Nanobody variants against TusB

The target was the sulfurtransferase complex subunit TusB from Oceanospirillales.

Target sequence: MTTLHTINKPSQSSPALSYAQSALLPGDTLLFIEDGVFSLIENSQSCDIIKTLHDQHAITALLPDVRARGLNNRLPEWVTLVDYDRFVELTETHAKTLSWT

Starting nanobody (VHH), numbered sequentially along the chain: QVQLQESGGGLVQPGGSLRLSCAASGFTFRYKAMSWVRQAPGEGREWVSGISSVDGRTDYADSVKGRFTIARDNVKNTLYLLMDSLKSDDTAVYYCAKVKGNYDNPDSDEFDSWGQGTQVTVSS

The two are predicted to dock like this:
Amino acid sequence: MTTLHTINKPSQSSPALSYAQSALLPGDTLLFIEDGVFSLIENSQSCDIIKTLHDQHAITALLPDVRARGLNNRLPEWVTLVDYDRFVELTETHAKTLSWT
Amino acid sequence: QVQLQESGGGLVQPGGSLRLSCAASGFTFRYKAMSWVRQAPGEGREWVSGISSVDGRTDYADSVKGRFTIARDNVKNTLYLLMDSLKSDDTAVYYCAKVKGNYDNPDSDEFDSWGQGTQVTVSS
């Protein structure tokens, strides 16, 4: 039973990432959306924390939100980009979705 | 550097089966969506099947659906194509392909790497 965790706020303005991290179970996926994608900027402190998770959890970001913020070339290679169709499919293949704000 | 090495092709009779393998190195295989693409003599390349990295979702071209199965082994960094009920129309060079960039769509037809290919020949 796996959970899709969405995070829509950056770590500078919200504890959402910290709360999601403490709730992660094996096989869970993190999906960064909206302003949450700023936490993934390469060489940031938040990105370094998230990097410790990518061996155990898929780290994904919503592509339209990345594009809207001009971040296409500023995210690490281990962040997987998903469009809206893939987001819907991920909610179908995970048993539940938890939104952290 | 990215390396993709296909194997398992050969000559087979109609109705027969083959398993293709693709050994991957030079990148972190488990983060990447992967595909099989084939090219028949005198034709362009045709996408056959894809598999996502995040949740293992698969997709297939209509011409192979129900007969072919794509699979991945993230421990061995290996992509597979299990081909059953082979037809003469399946004769082609089969390529293992890495989906372009960080996109995770199993039906993507844009690739940034592929191997030398392995020949599959179905003849009566």

All structures and effects on binding were computed, and none was tested by experiment.

1. With Lys32 to Arg and Val54 to Leu, the binder was predicted to bind about as readily as the starting design, which remained the current lead. In CDR1, Lys32 had only grazed target Glu77, whereas Arg32 lay against it and hydrogen-bonded to its backbone. In CDR2, Leu54 met target Thr60, Thr80 and Leu90, just as valine had. Binder Thr28 and Tyr31 gained contacts with target Glu77, but Tyr31 no longer packed against target His54, and binder Asp55 lost its packing with target Leu90 and its hydrogen bond to Thr93. The gains and losses may have cancelled.

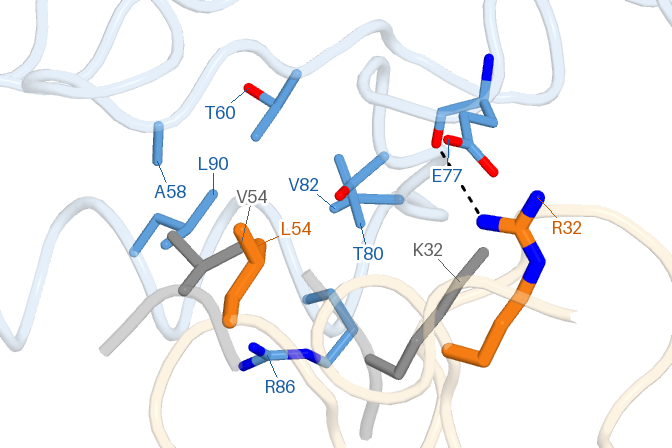
Lys32 to Arg and Val54 to Leu, with old side chains in gray, new ones in orange, and target residues including Thr60, Glu77, Thr80 and Leu90 in blue. Only one of the repeated predictions is pictured each time, with dashes for its possible hydrogen bonds; the text goes by what most predictions agree on, which may be fewer bonds.

2. The candidate carrying Val54 to Gln fell far short of the current lead in predicted binding. Valine had rested against target Thr60 and Thr80, both in strands, and Leu90 in a helix. The glutamine variant could not be placed reliably on the target. A leucine and two threonine methyl groups can form a fairly nonpolar patch, which probably suited valine or leucine better than a polar amide.

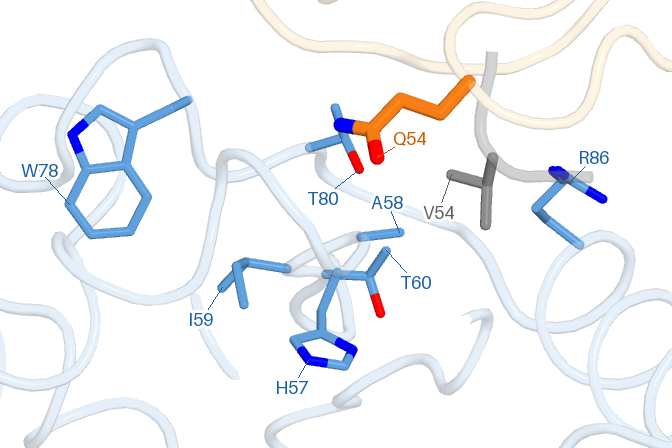
Val54 to Gln, with target residues including Ala58, Thr60, Thr80 and Arg86.

3. There was reason to expect that Lys32 to Tyr would make binding much weaker. The lysine had made only marginal contact with target Glu77, and the variant gave no dependable model of the complex, so the contacts did not explain the large drop. Since arginine had been tolerated in the first candidate, this position may prefer a flexible, positive side chain to a rigid ring.

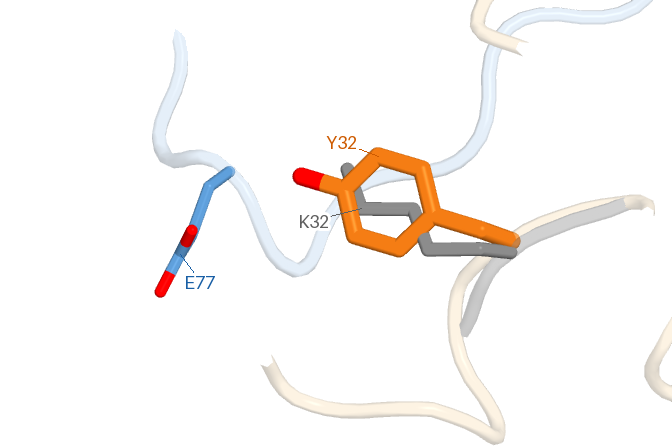
Lys32 to Tyr, laid onto the earlier design's pose, with target Glu77.

4. The computed verdict on Asp104 to Tyr was greatly reduced binding. This CDR3 aspartate had lain against target Thr80 and held target Arg86 through both a salt bridge and a backbone hydrogen bond. With tyrosine, no convincing bound arrangement emerged. A neutral ring cannot form the salt bridge, and the lost charge, the added bulk or both were plausible causes.

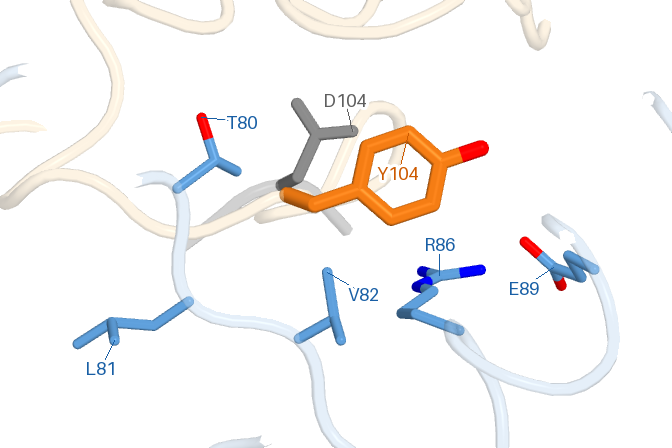
Asp104 to Tyr, with target Thr80, Leu81, Val82, Arg86 and Glu89.

5. The predicted affinity with Val54 to Gly trailed that of the current lead by a wide margin. The mutation removed the side chain that had covered target Thr60, Thr80 and Leu90, and the binder's position became uncertain. Glycine may also have loosened CDR2. Together with the leucine and glutamine variants, this suggested that position 54 needed a nonpolar side chain to fill the patch.

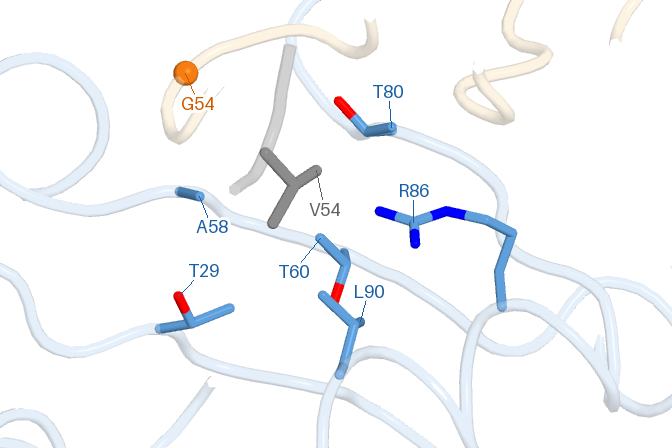
Val54 to Gly, laid onto the earlier design's pose, with target residues including Thr60, Thr80 and Leu90.

6. Binding was modeled for Ser52 to Glu with Asp55 to Ile, and the pair hurt it. In CDR2, Ser52 had just brushed target Arg86. Binder Asp55 had formed a salt bridge with that arginine, packed against target Leu90 and Thr93, and hydrogen-bonded to Thr93. The new complex was too uncertain to interpret. Isoleucine can supply neither polar interaction, and a glutamate nearby apparently did not compensate, although the two effects were not separated.

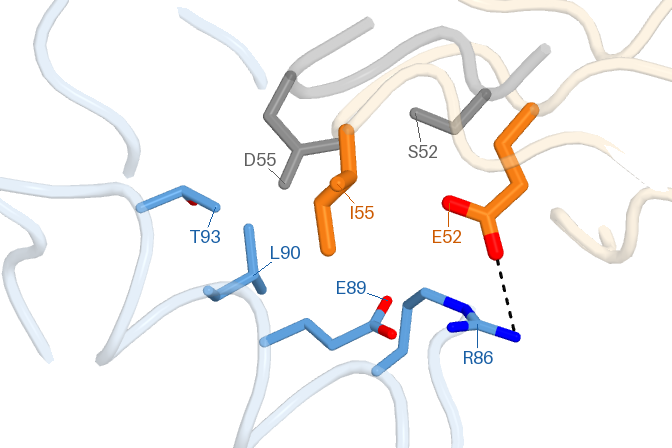
Ser52 to Glu and Asp55 to Ile, with target Arg86, Glu89, Leu90 and Thr93.

7. With Asn102 to Phe, the binder was predicted to bind far less readily. This CDR3 asparagine had hydrogen-bonded to the backbone of target loop residues Glu77 and Val79 and packed against target Glu77 and Leu81, while its own backbone paired with that of Leu81. The variant had no trustworthy placement. Phenylalanine lacks the amide's hydrogen-bonding groups, and its ring may have crowded the place where the two backbones met.

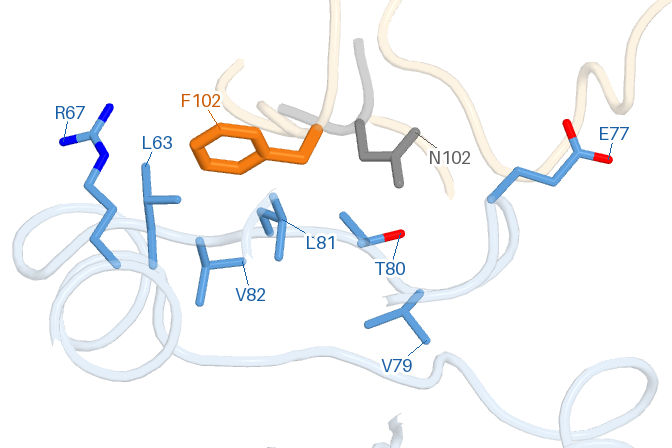
Asn102 to Phe, laid onto the earlier design's pose, with target residues including Glu77, Val79 and Leu81.

8. The candidate carrying Asp55 to Leu underperformed the current lead in predicted binding. Leucine might in principle have kept the aspartate's packing against target Leu90 and Thr93, but not its salt bridge to Arg86 or its side-chain hydrogen bonding. No reliable complex was obtained. Both candidates with a hydrophobic residue at binder position 55 had lost ground, which suggested that the carboxylate mattered on this target helix.

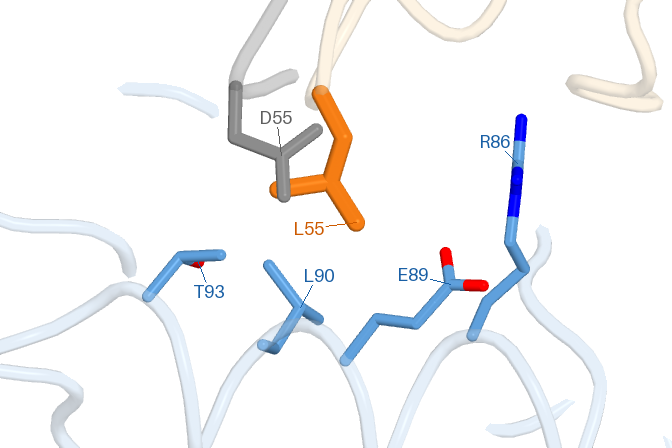
Asp55 to Leu, with target Arg86, Glu89, Leu90 and Thr93.

9. Asn102 to Trp was expected to make binding weaker. It removed the amide that had reached the backbone of target Glu77 and Val79, and the binding geometry was left unresolved. A large aromatic group again seemed a poor match for this site. The penalty was smaller than with phenylalanine, however, so size alone did not account for the results.

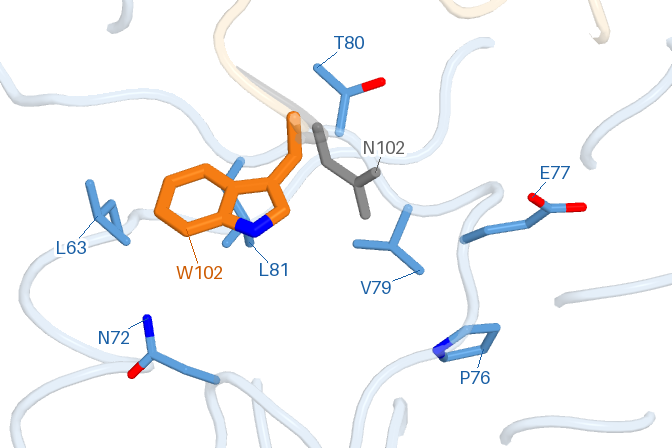
Asn102 to Trp, with target residues including Pro76, Glu77, Val79 and Leu81.

10. The computed verdict on Arg57 to Tyr was improved binding, and this candidate became the current lead. In CDR2, Arg57 had formed salt bridges with target Glu89 and Glu92, but had also sat close to the positive charge of target Arg86. Tyr57 lay against Glu89 and Thr93 on the target helix. Relief of the repulsion, together with the ring's packing, may have outweighed the loss of both salt bridges. Elsewhere, binder Tyr31 stopped packing against target His54.

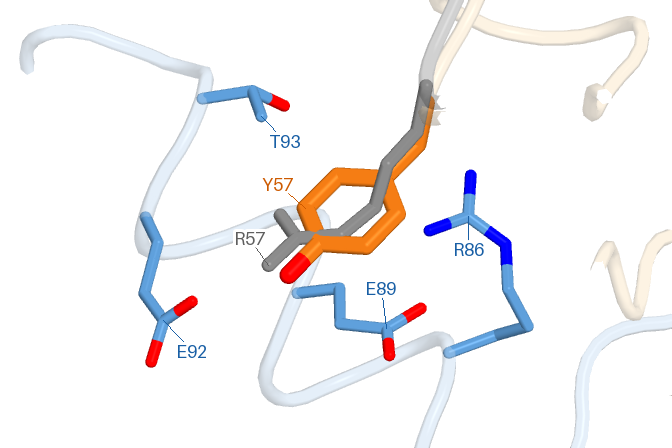
Arg57 to Tyr, with target Arg86, Glu89, Glu92 and Thr93.

11. The modeled affinity with Ser52 to Gln fell far below that of the current lead. In that lead, Ser52 hydrogen-bonded to target Arg86, whereas the glutamine variant yielded no credible pose. Glutamine can also form hydrogen bonds, so the difficulty was more likely its length, in a spot where other binder side chains already converged on the arginine.

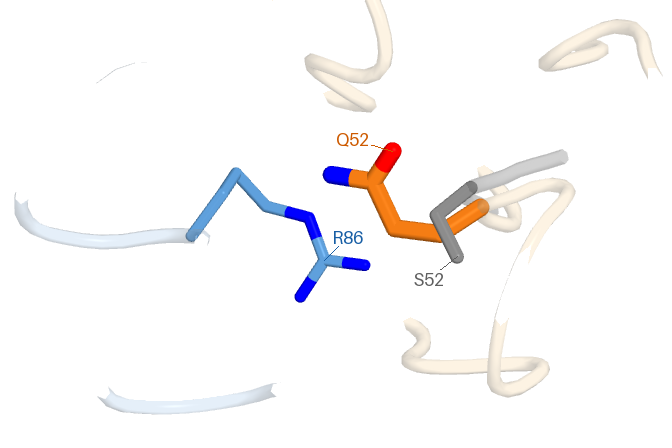
Ser52 to Gln, with target Arg86.

12. Binding was modeled for Asp107 to Arg, which helped it, and the mutation joined Tyr57 in the current lead. The CDR3 aspartate had made no persistent contact with the target, while arginine reached target Glu89 and formed a salt bridge. Binder Pro106 also settled against target Arg86, although binder Asn105 lost its hydrogen bond to target Asp83. A long, positive side chain probably complemented this acidic part of the helix better than a short, negative one.

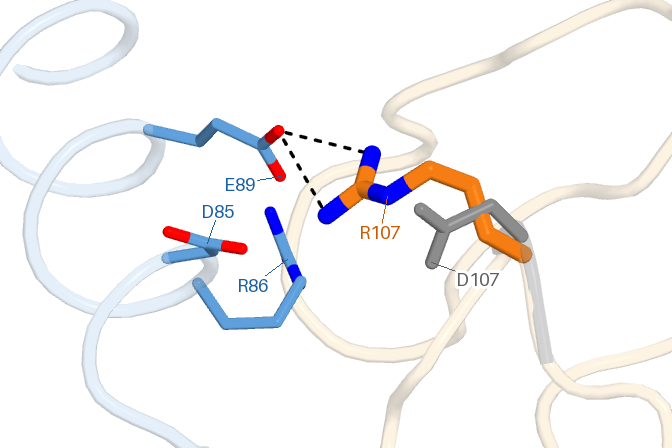
Asp107 to Arg, with target Asp85, Arg86 and Glu89.

13. With Tyr103 to Phe and Asp109 to Glu, the binder was predicted to bind more readily, and both CDR3 mutations were carried into the current lead. Tyr103 had packed against target Leu63 and Leu81, while Phe103, lacking the hydroxyl, met Leu63 and Asp83. Position 109 made no lasting target contact before or after. Binder Asn105 regained its hydrogen bond to target Asp83 and came to rest against Arg86. The less polar ring may have let the loop seat better, but neither mutation was tried alone, so the gain belonged to the pair.

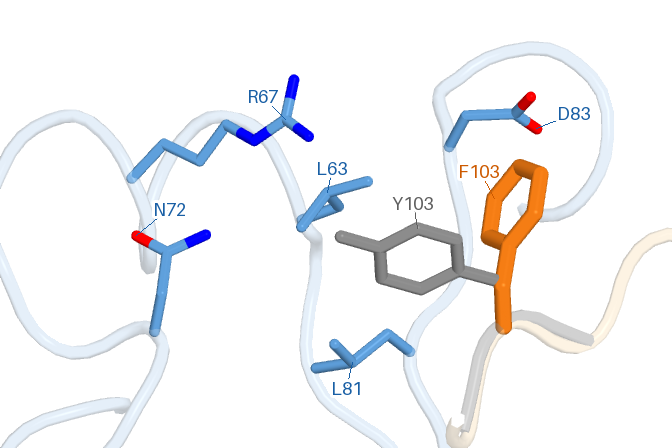
Tyr103 to Phe, with target residues including Leu63, Leu81 and Asp83.

14. The candidate carrying Asn105 to Trp and Pro106 to Trp stood far below the current lead in predicted binding. Trp105 lay against target Leu63, Val82 and Asp83, in place of the asparagine's hydrogen bond to Asp83 and packing with Arg86. Pro106 had only skimmed target Arg86 in this lead, and Trp106 found no steady partner. Binder Val54, Tyr57 and Phe103 gained contacts, but Tyr57 left target Thr93, and binder Arg107 lost its salt bridge to target Glu89. The added packing apparently could not make up for the lost polar interactions, or perhaps for the loss of proline's rigidity.

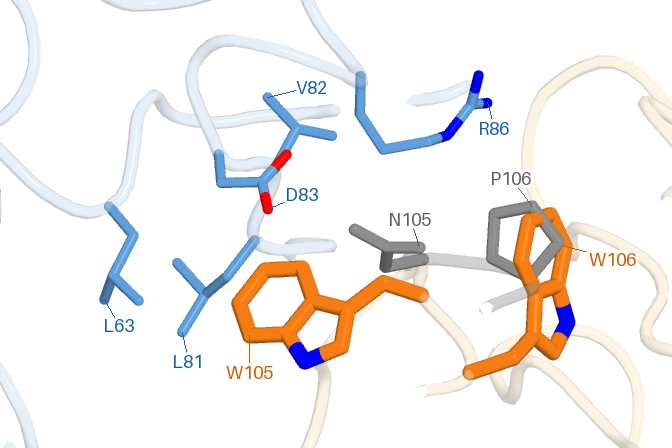
Asn105 to Trp and Pro106 to Trp, with target Leu63, Leu81, Val82, Asp83 and Arg86.

15. There was reason to expect much weaker binding from Asp104 to Leu. Aspartate had paired its backbone with that of target Leu81 and engaged target Arg86 by a salt bridge and a backbone hydrogen bond. The variant adopted a different pose, in which Leu104 instead made a backbone hydrogen bond to target Glu89. As with tyrosine, the result pointed to the aspartate as an anchor for CDR3.

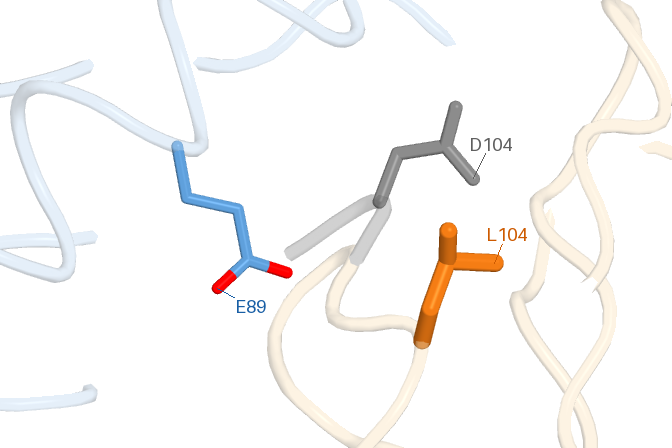
Asp104 to Leu, with the old binder laid onto the new pose and target Glu89 drawn.

16. The computed verdict on Tyr57 to Ser with Asn102 to Arg was reduced binding. Ser57 gave up the ring's packing against target Glu89 and Thr93 and only just reached Arg86 and Thr93. Arg102 kept the backbone pairing with target Leu81 and packed against Leu75, Glu77 and Leu81, but hydrogen-bonded to the target backbone at Asn72 and Leu75 instead of Glu77 and Val79. Binder Asn105 also lost its hydrogen bond to target Asp83. The missing ring was a plausible cost, though either mutation could have been responsible.

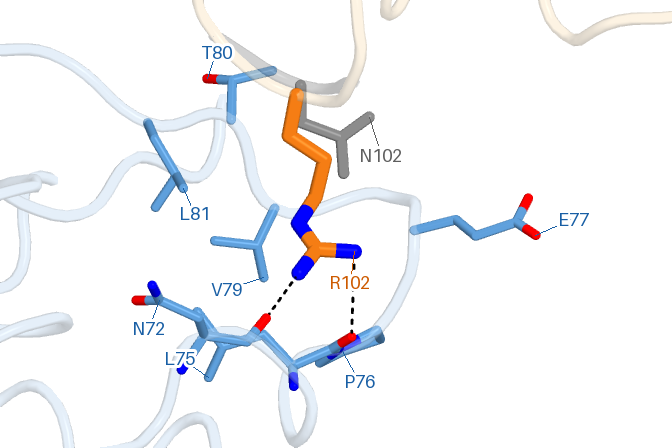
Asn102 to Arg, with target residues including Asn72, Leu75, Glu77, Val79 and Leu81.

17. The predicted affinity with Ser52 to Asp lagged far behind that of the current lead. Serine's hydrogen bond to target Arg86 gave way to packing and a salt bridge with the same residue. Binder Val54 and Asp104 gained contact with target Thr80, while binder Asn105 no longer lay against target Arg86. These contacts did not explain so large a loss. One possibility was that another carboxylate near binder Asp55 and Asp104 cost more in repulsion and shed water than its salt bridge returned.

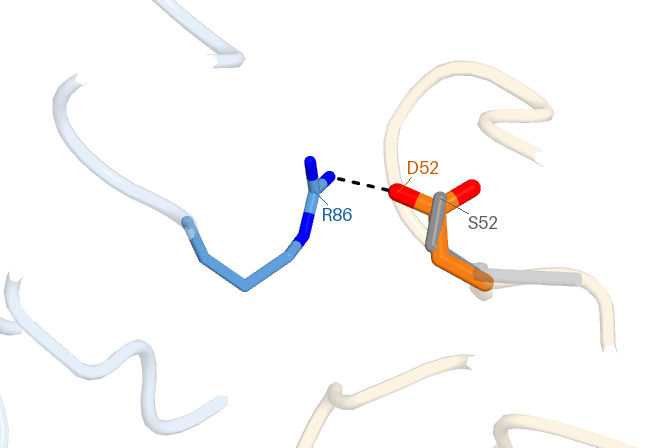
Ser52 to Asp, with target Arg86.

18. Binding was modeled for Asn102 to Ser, which neither clearly helped nor hurt it, so the current lead kept its asparagine. Serine retained the backbone pairing with target Leu81 but lost the hydrogen bonds to target Glu77 and Val79 and the packing against Glu77. Those contacts therefore appeared dispensable, which made poor fit the likelier explanation for the aromatic variants at this position.

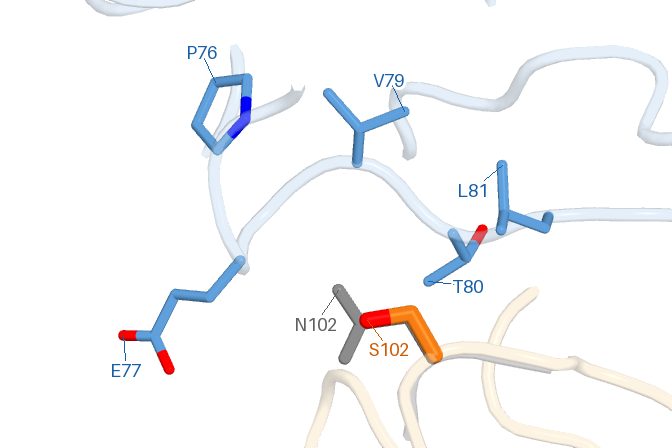
Asn102 to Ser, with target Pro76, Glu77, Val79, Thr80 and Leu81.

The best design overall was candidate 13, which carried Arg57 to Tyr, Tyr103 to Phe, Asp107 to Arg and Asp109 to Glu. It was predicted to bind far better than the starting design, and its interface was modeled with confidence.

Final sequence: QVQLQESGGGLVQPGGSLRLSCAASGFTFRYKAMSWVRQAPGEGREWVSGISSVDGYTDYADSVKGRFTIARDNVKNTLYLLMDSLKSDDTAVYYCAKVKGNFDNPRSEEFDSWGQGTQVTVSS

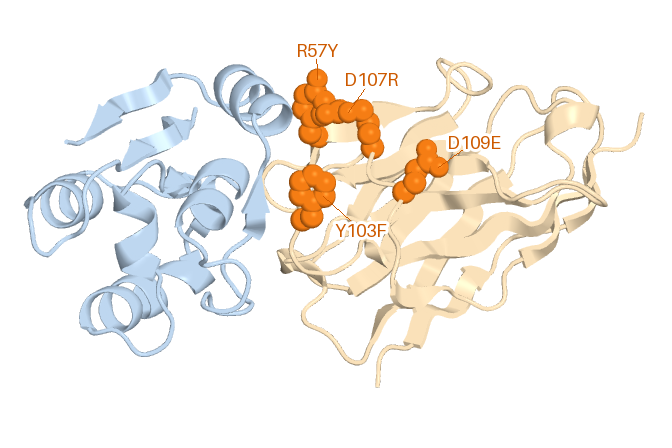
The whole final complex, with the target in pale blue, the binder in pale orange and the side chains that differ from the start as orange spheres.

The predictions favored a binder that surrounded target Arg86 with aspartates at positions 55 and 104 and a small, neutral serine at 52. Along the same target helix, they preferred tyrosine to arginine at binder position 57, and arginine to aspartate at 107, where it reached target Glu89. Binder position 54 suited an aliphatic side chain against target Thr60 and Leu90.

In CDR3, the favored arrangement paired the backbone at positions 102 and 104 with target Leu81, with a compact polar residue at 102. It also set the ring of binder Phe103 against target Leu63 and gave binder Asn105 a hydrogen bond to target Asp83. In CDR1, Arg30 and Tyr31 contacted target His54, Asp55 and Trp78, though neither was varied.

The predictions disfavored hydrophobic replacements for binder Asp55 or Asp104, glutamine or glycine at 54, longer or acidic side chains at 52, aromatic rings at 32 or 102, and paired tryptophans at 105 and 106. An extra salt bridge or more packing did not by itself ensure better predicted binding.